# Nanobody variants against a Bacteroidales DNA-binding protein

The target was a Bacteroidales DNA-binding protein encoded in a cluster with a Type I restriction-modification system.

Target sequence: MERGKISIEHSTSGSFKVMIETAGGTVWLTKNEIARLFDVFVPAVSANLRVIFKNKELFETEVTRYHNEVMYYNLDVVISLAFRMKGGFCRAFREWLREQAKRPIVESRQQPIIIQLGKNTFLS

Starting nanobody (VHH), numbered sequentially: QLQLVESGGGLVQAGGSMRLSCAASGDTITGIVGWHRQAPGKQRELVAAIMGAVTYYDDSVKGRFTISRDNTKNTVYLQMNSLKVEDTAVYYCARINPGVGGYDYWGQGTQVTVSS

Modelled complex:
């Protein structure tokens, strides 16, 4: 199962840096990984997940995957939790998301899929 | 592969209402989905976004527009009320890919024209 990667670093200058590598347009994290990501305790993650699902803000079957006896939560869950919890890491993630969403589209569309397949495309 | 198709645009009088739809196919619509618009001679601008369970609105549309997501239909909506002539634009639905610092642009756009 490709899970992607996400991390938040606190630099020596006091600023935060968010890094993400998606797989299939998302990431998949355990509750422990989310707790480490946001520098919070697992019980806070669990409590907020219960609220999110109870209120139908997200549907559990849509945003979770059970794989090798471990429950994983997708990017929608990670984002929703960031907006529900306190702390510098959550605040930094929220601010970073807002900046990503505000960026103007610079239309530098890649050439068609042929470029993604490499330089030497064989005609079949 | 995720594909996004916009619909619901058209001609409407100022003060009227319209709902745009962004239907996703090929995969579940997840992550950050935004509605953008481009008026003639202007750059494309973010109008509203849905980020998990949380919403964002540009100040120019706050209180008039509502973004929502229906996961059972794999669709994101933009409800536009109290429309103004200044809202005239082509509206695009896009998913934001934070990992590459850009948008997965999937829609062809839908024209919204607000007449006085």
């Amino acid at each position: 199962m490709e899970r992607g990667k996400i991390s938040i670093e606190h630099s020596t200058s006091g600023s935060f840096k968010v890094m993400i590598e998606t797989a299939g347009g998302t990431v998949w994290l355990t509750k422990n990984e989310i707790a480490r990501l946001f520098d919070v305790f697992v019980p806070a993650v669990s409590a907020n997940l219960r609220v999110i699902f109870k209120n139908k803000e997200l549907f559990e079957t849509e945003v979770t995957r059970y794989h090798n006896e471990v429950m994983y939560y997708n990017l929608d869950v990670v984002i929703s939790l960031a907006f529900r919890m306190k702390g510098g890491f959550c605040r930094a993630f929220r601010e970073w998301l807002r900046e990503q969403a505000k960026r103007p589209i610079v239309e530098s569309r890649q050439q068609p899929i042929i470029i993604q397949l490499g330089k030497n495309t064989f005609l079949s | 592969q995720l594909q996004l198709v916009e619909s619901g645009g058209g001609l409407v009088q100022a003060g009227g209402s319209m709902r745009l739809s962004c239907a996703a196919s090929g995969d579940t619509i997840t992550g950050i989905v935004g509605w953008h618009r481009q008026a003639p001679g202007k750059q494309r601008e973010l109008v509203a976004a849905i980020m998990g369970a949380v919403t964002y609105y540009d100040d120019s549309v706050k209180g008039r527009f509502t973004i929502s997501r229906d996961n059972t239909k794999n669709t994101v909506y933009l409800q536009m009320n109290s429309l103004k002539v200044e809202d005239t634009a082509v509206y695009y639905c896009a998913r934001i890919n934070p990992g590459v610092g850009g948008y997965d642009y999937w829609g062809q756009g839908t024209q919204v024209t607000v007449s006085s």

All structures and binding effects described here were computed predictions, not measurements.

## 1. G52N

The model indicated that G52N, in CDR2, weakened the interface. The glycine had lain lightly against target L58, D76, I79 and S80, whereas the asparagine design could not be placed reliably. The site probably lacked room for a side chain. The starting nanobody remained the template, the best design so far.

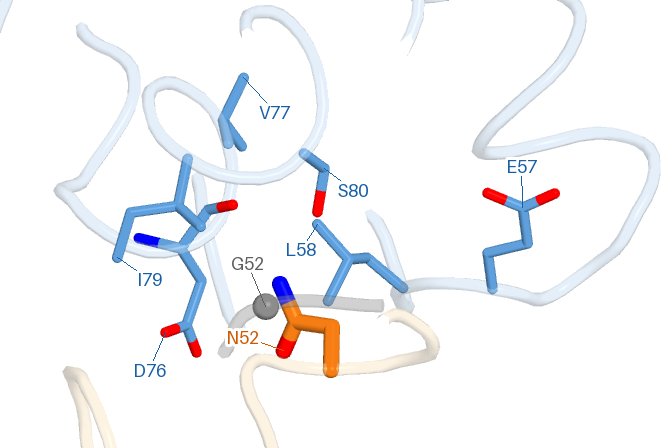
G52N overlaid on the earlier pose near target L58, D76, I79 and S80, with the old residue gray, the new orange and target residues blue. Each close-up shows one of several predicted models, with close polar atoms joined by dashes; the text goes by what most predictions agree on, which may be fewer bonds.

## 2. D27Q and G31R

The predicted effect of D27Q with G31R, both in CDR1, was a decrease in binding. Binder D27 had only grazed target G24, while the G31 backbone had hydrogen-bonded to target D76. No dependable pose emerged, and the two effects could not be separated. Neither change was kept.

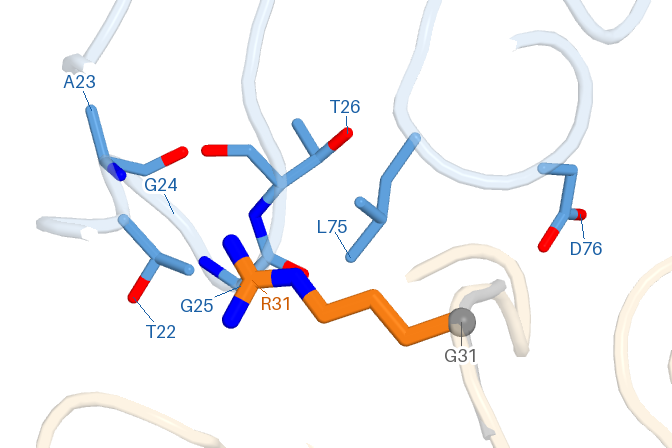
G31R overlaid on the earlier pose near target T26, L75 and D76.

## 3. T30V and R95K

Together, T30V in CDR1 and R95K in CDR3 seemed to enhance predicted affinity. Both original residues had made only glancing contacts. Valine, with a methyl replacing threonine's hydroxyl, packed against target T26, L75 and D76, and lysine hydrogen-bonded to the backbone of target G25.

The pose shifted, bringing binder T28 against target G25 and giving binder G102 a backbone hydrogen bond to target Q100. This closer fit plausibly explained the gain, although neither change could be credited alone. Both entered the template.

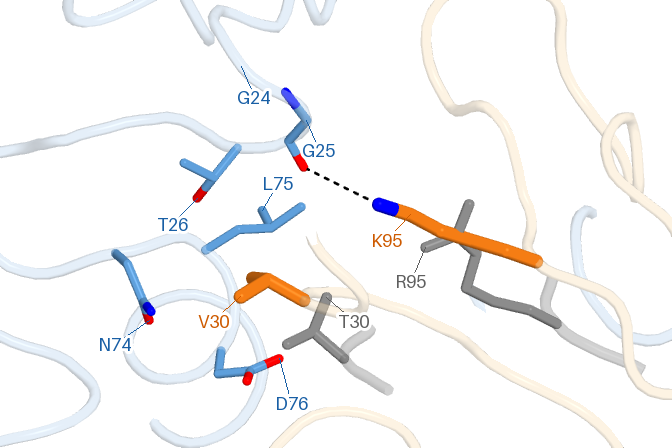
T30V and R95K beside target G25, T26, L75 and D76.

## 4. T28Y

Overall, T28Y in CDR1 was a predicted setback and was discarded. Threonine had rested on target G25, whereas tyrosine met target E62 in a shifted pose. The large ring may not have fitted where threonine sat.

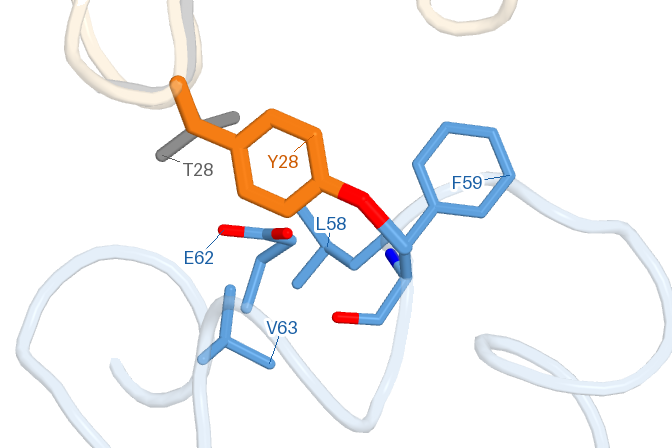
T28Y near target F59 and E62, with the earlier binder overlaid on the new pose.

## 5. A53K

Predicted affinity after A53K, in CDR2, was greatly reduced, so the template stood. Alanine had packed against target E57 and L58 and made a backbone hydrogen bond to target S80. Lysine yielded no trustworthy pose, suggesting that its length outweighed any attraction to the nearby glutamate.

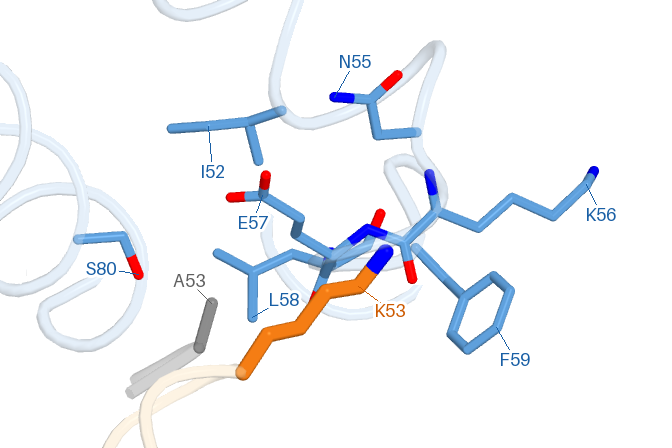
A53K overlaid on the earlier pose near target E57, L58 and S80.

## 6. Y56N

According to the model, Y56N in CDR2 severely weakened the interface, and it was rejected. Tyrosine had no persistent target contact in this template, yet the asparagine design lacked a reliable pose. The contacts did not explain the loss.

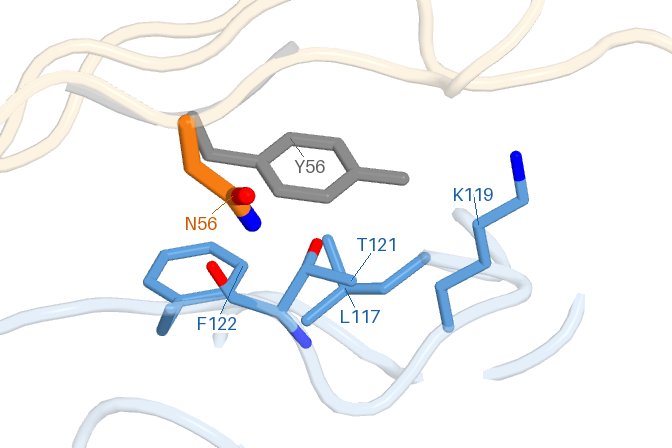
Y56N overlaid on the earlier pose near target L117, K119 and F122.

## 7. Y57F

The computed effect of Y57F, in CDR2, on binding was essentially nil. Neither ring touched the target consistently, so the hydroxyl appeared dispensable, although the pose moved and binder I96 lost its packing on target A101. The template kept tyrosine.

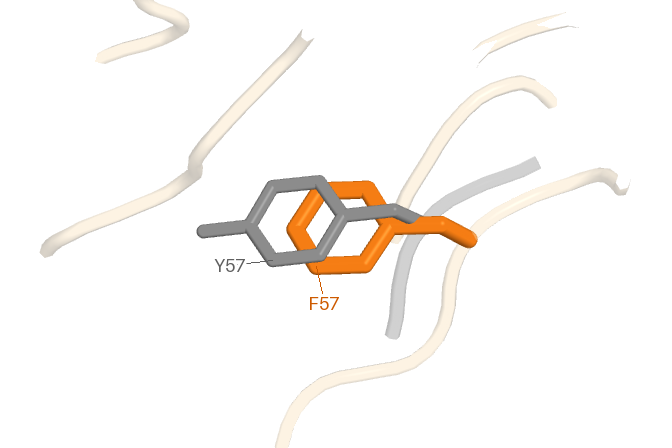
Y57F, with no target residue close enough to be drawn.

## 8. G31M

G31M, in CDR1, appeared to diminish predicted affinity sharply and was dropped. Glycine had bonded through its backbone to target D76, whereas methionine left the complex unresolved. Such a close backbone approach probably left little space for a long side chain.

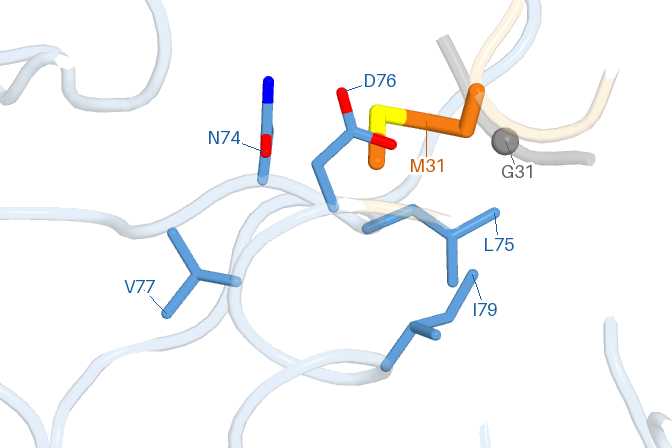
G31M overlaid on the earlier pose near target L75, D76 and I79.

## 9. V54M

V54M, in CDR2, amounted to a predicted setback, and valine stayed. Both residues packed against target F83, but with methionine the pose shifted and binder I96 no longer rested on target A101. Compact valine may have met the aromatic ring without displacing the rest of the binder.

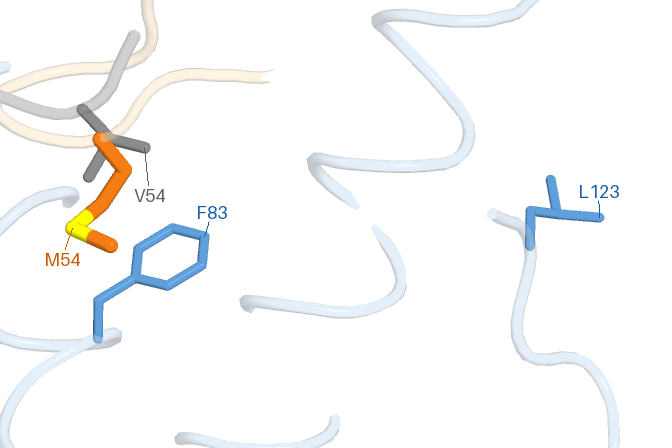
V54M beside target F83 and L123.

## 10. D104Q

Modelled affinity improved after D104Q, in CDR3, and the change joined the template. Aspartate had lacked a stable target contact, and glutamine only brushed target V106. In the shifted pose, binder V30 gained packing on target N74 while binder I96 lost it on target A101. Removing a negative charge may have helped, but the contacts offered no clear explanation.

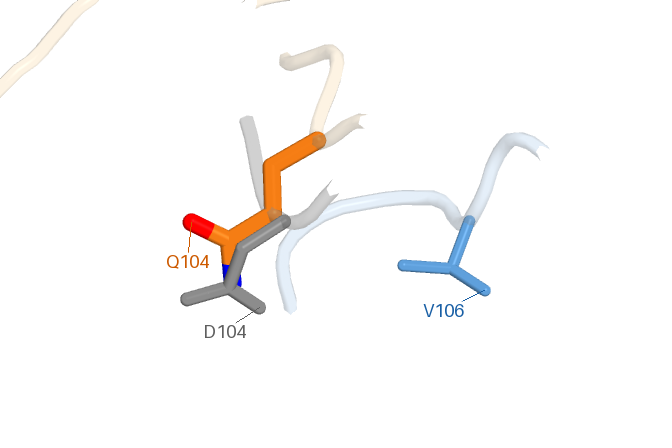
D104Q near target V106, with the earlier binder overlaid on the new pose.

## 11. G52A

The model indicated that G52A, in CDR2, weakened the interface, so glycine was retained. Alanine packed on target D76 and I79, which glycine had only skimmed. However, binder A53 lost its backbone hydrogen bond to target S80, and binder N71 its packing on target E62. Even a methyl group seemed to push neighbouring contacts apart.

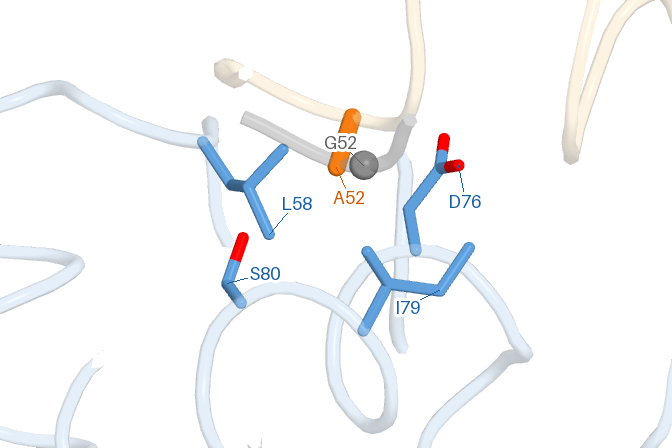
G52A beside target L58, D76, I79 and S80.

## 12. G31F and P98K

The predicted result of G31F in CDR1 with P98K in CDR3 was a large decrease in binding, and neither was kept. Glycine had hydrogen-bonded to target D76, and proline had lain against target I20 and T22. The new design had no credible pose. Its decline matched those of other bulky replacements for binder G31, but lysine's share remained unknown.

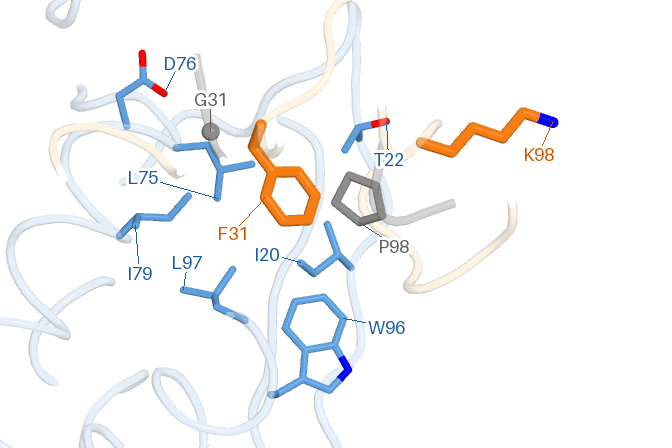
G31F and P98K with target I20, T22, D76 and W96.

## 13. G52K

G52K, in CDR2, seemed to diminish computed affinity greatly and was rejected. Glycine had fitted beside target L58, D76, I79 and S80, but the lysine design could not be positioned confidently. With asparagine and alanine also disfavoured, limited space was the likeliest explanation.

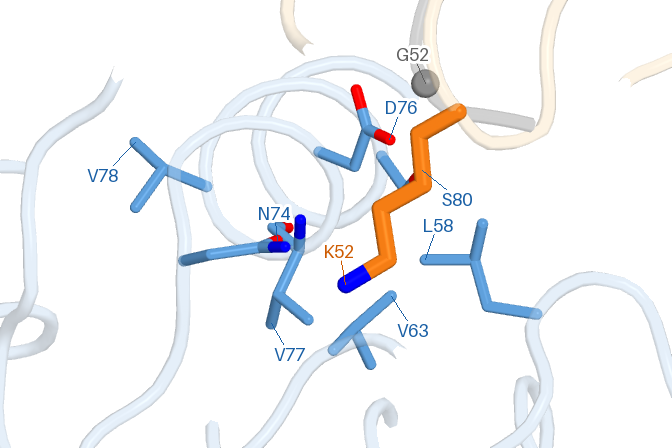
G52K overlaid on the earlier pose near target L58, D76 and S80.

## 14. A53I

On balance, A53I in CDR2 was a predicted setback, and alanine stayed. Isoleucine preserved the packing on target E57 and L58 and the backbone hydrogen bond to target S80, and added packing on that serine. These contacts did not account for the decline, although the earlier lysine result also suggested a preference for a small residue.

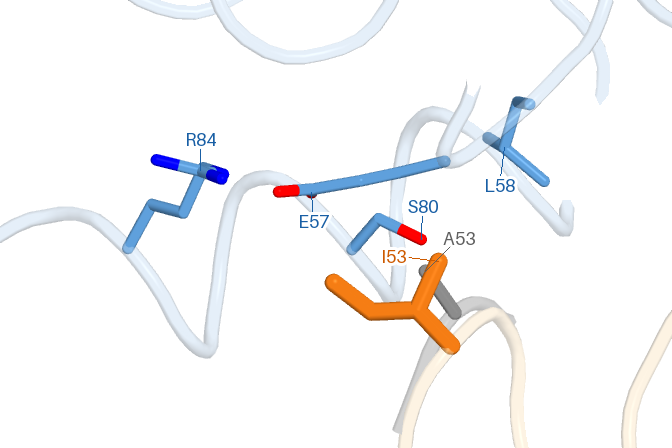
A53I beside target E57, L58, S80 and R84.

## 15. Y103I

Expected affinity after Y103I, in CDR3, was reduced, leaving the template unchanged. Tyrosine had hydrogen-bonded to the backbone of target A101, packed on target A101 and I105, and formed backbone-to-backbone hydrogen bonds with target P104 and V106. Isoleucine merely grazed target S108, and binder H36 lost its packing on target I105.

Binder L46 and I96 gained packing on target A101, and binder N97 a hydrogen bond to target T22. These apparently could not replace the contacts of the hydroxyl-bearing aromatic residue.

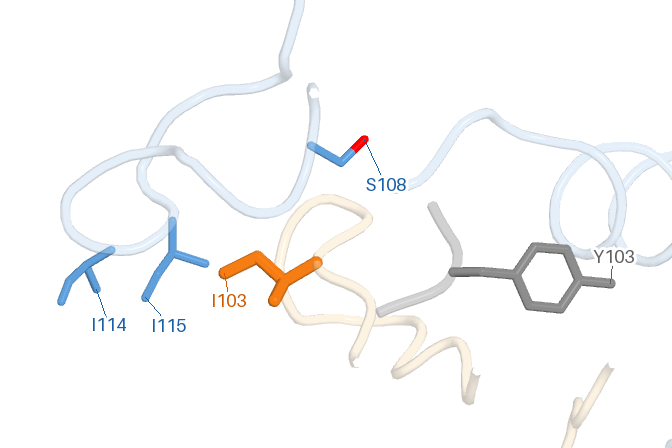
Y103I near target S108, I114 and I115, with the earlier binder overlaid on the new pose.

## 16. G99S

According to the model, G99S in CDR3 strengthened the interface, and it was carried forward. Glycine had made no lasting contact, whereas serine hydrogen-bonded to the backbone of target I20 and T22. Its small hydroxyl probably suited the exposed backbone at the end of this strand, outweighing the lost packing of binder V30 on target N74.

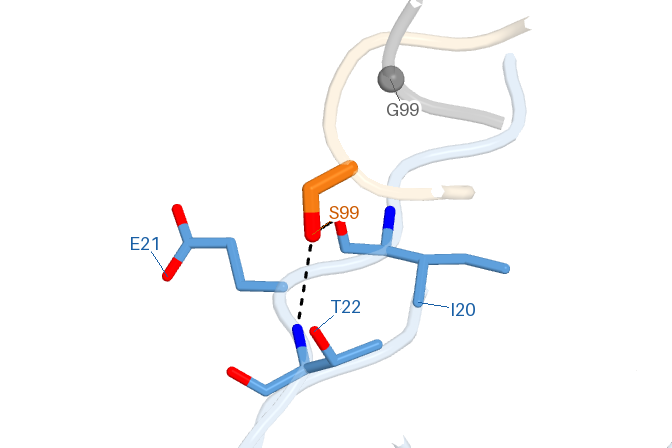
G99S beside target I20, E21 and T22.

## 17. Y56L

The computed effect of Y56L, in CDR2, was an increase in binding, and the change was kept. In this template tyrosine had packed on target K102, while leucine only lightly touched target R98, A101 and K102. Elsewhere, binder V30 regained packing on target T26 and L75, and binder I32 gained it on target A101. Given the asparagine result, the position seemed to need hydrophobic character, with the smaller leucine perhaps allowing closer seating.

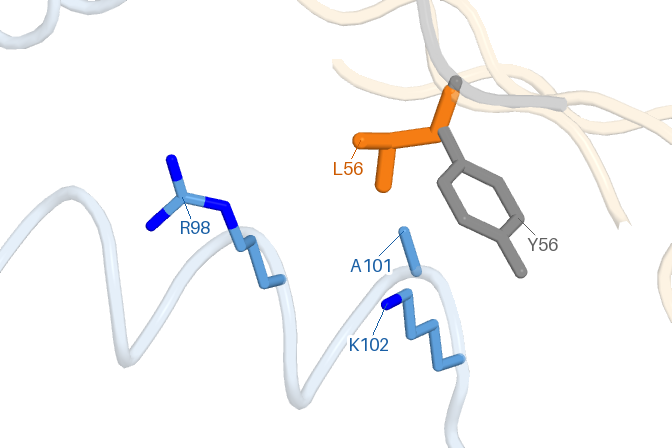
Y56L beside target R98, A101 and K102.

## The final design and the target's preferences

The best design combined T30V, Y56L, R95K, G99S and D104Q. It was predicted to bind far better than the starting nanobody, with a confidently modelled interface.

Final sequence: QLQLVESGGGLVQAGGSMRLSCAASGDTIVGIVGWHRQAPGKQRELVAAIMGAVTLYDDSVKGRFTISRDNTKNTVYLQMNSLKVEDTAVYYCAKINPSVGGYQYWGQGTQVTVSS

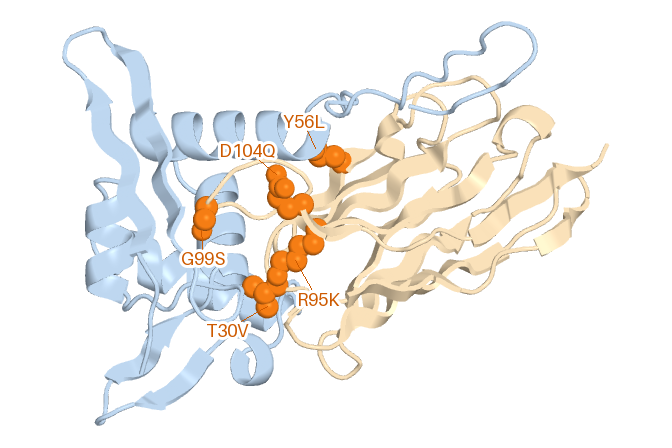
The final complex, with the target pale blue, the binder pale orange and side chains differing from the start as orange spheres.

Around target D76, the predictions favoured a compact hydrophobic V30, a glycine at binder position 31 and a salt bridge from framework R69. In CDR2 they favoured G52 and a small A53 near target L58 and S80, a short branched V54 against target F83, and leucine at position 56. Binder I32 and M51 covered target L97, while framework H36, R44 and W106 met target I105, although these residues, like R69, were never varied.

In CDR3, the predictions favoured side chains that hydrogen-bonded to target backbone, namely S99 and the aromatic Y103, alongside a neutral Q104. Binder P98 supplied packing on target I20 and T22, and binder K95 was supported only jointly with V30. The predictions argued against any side chain at binder position 52, added bulk at 28, 31, 53 or 54, a small polar residue at 56, and loss of the tyrosine at 103.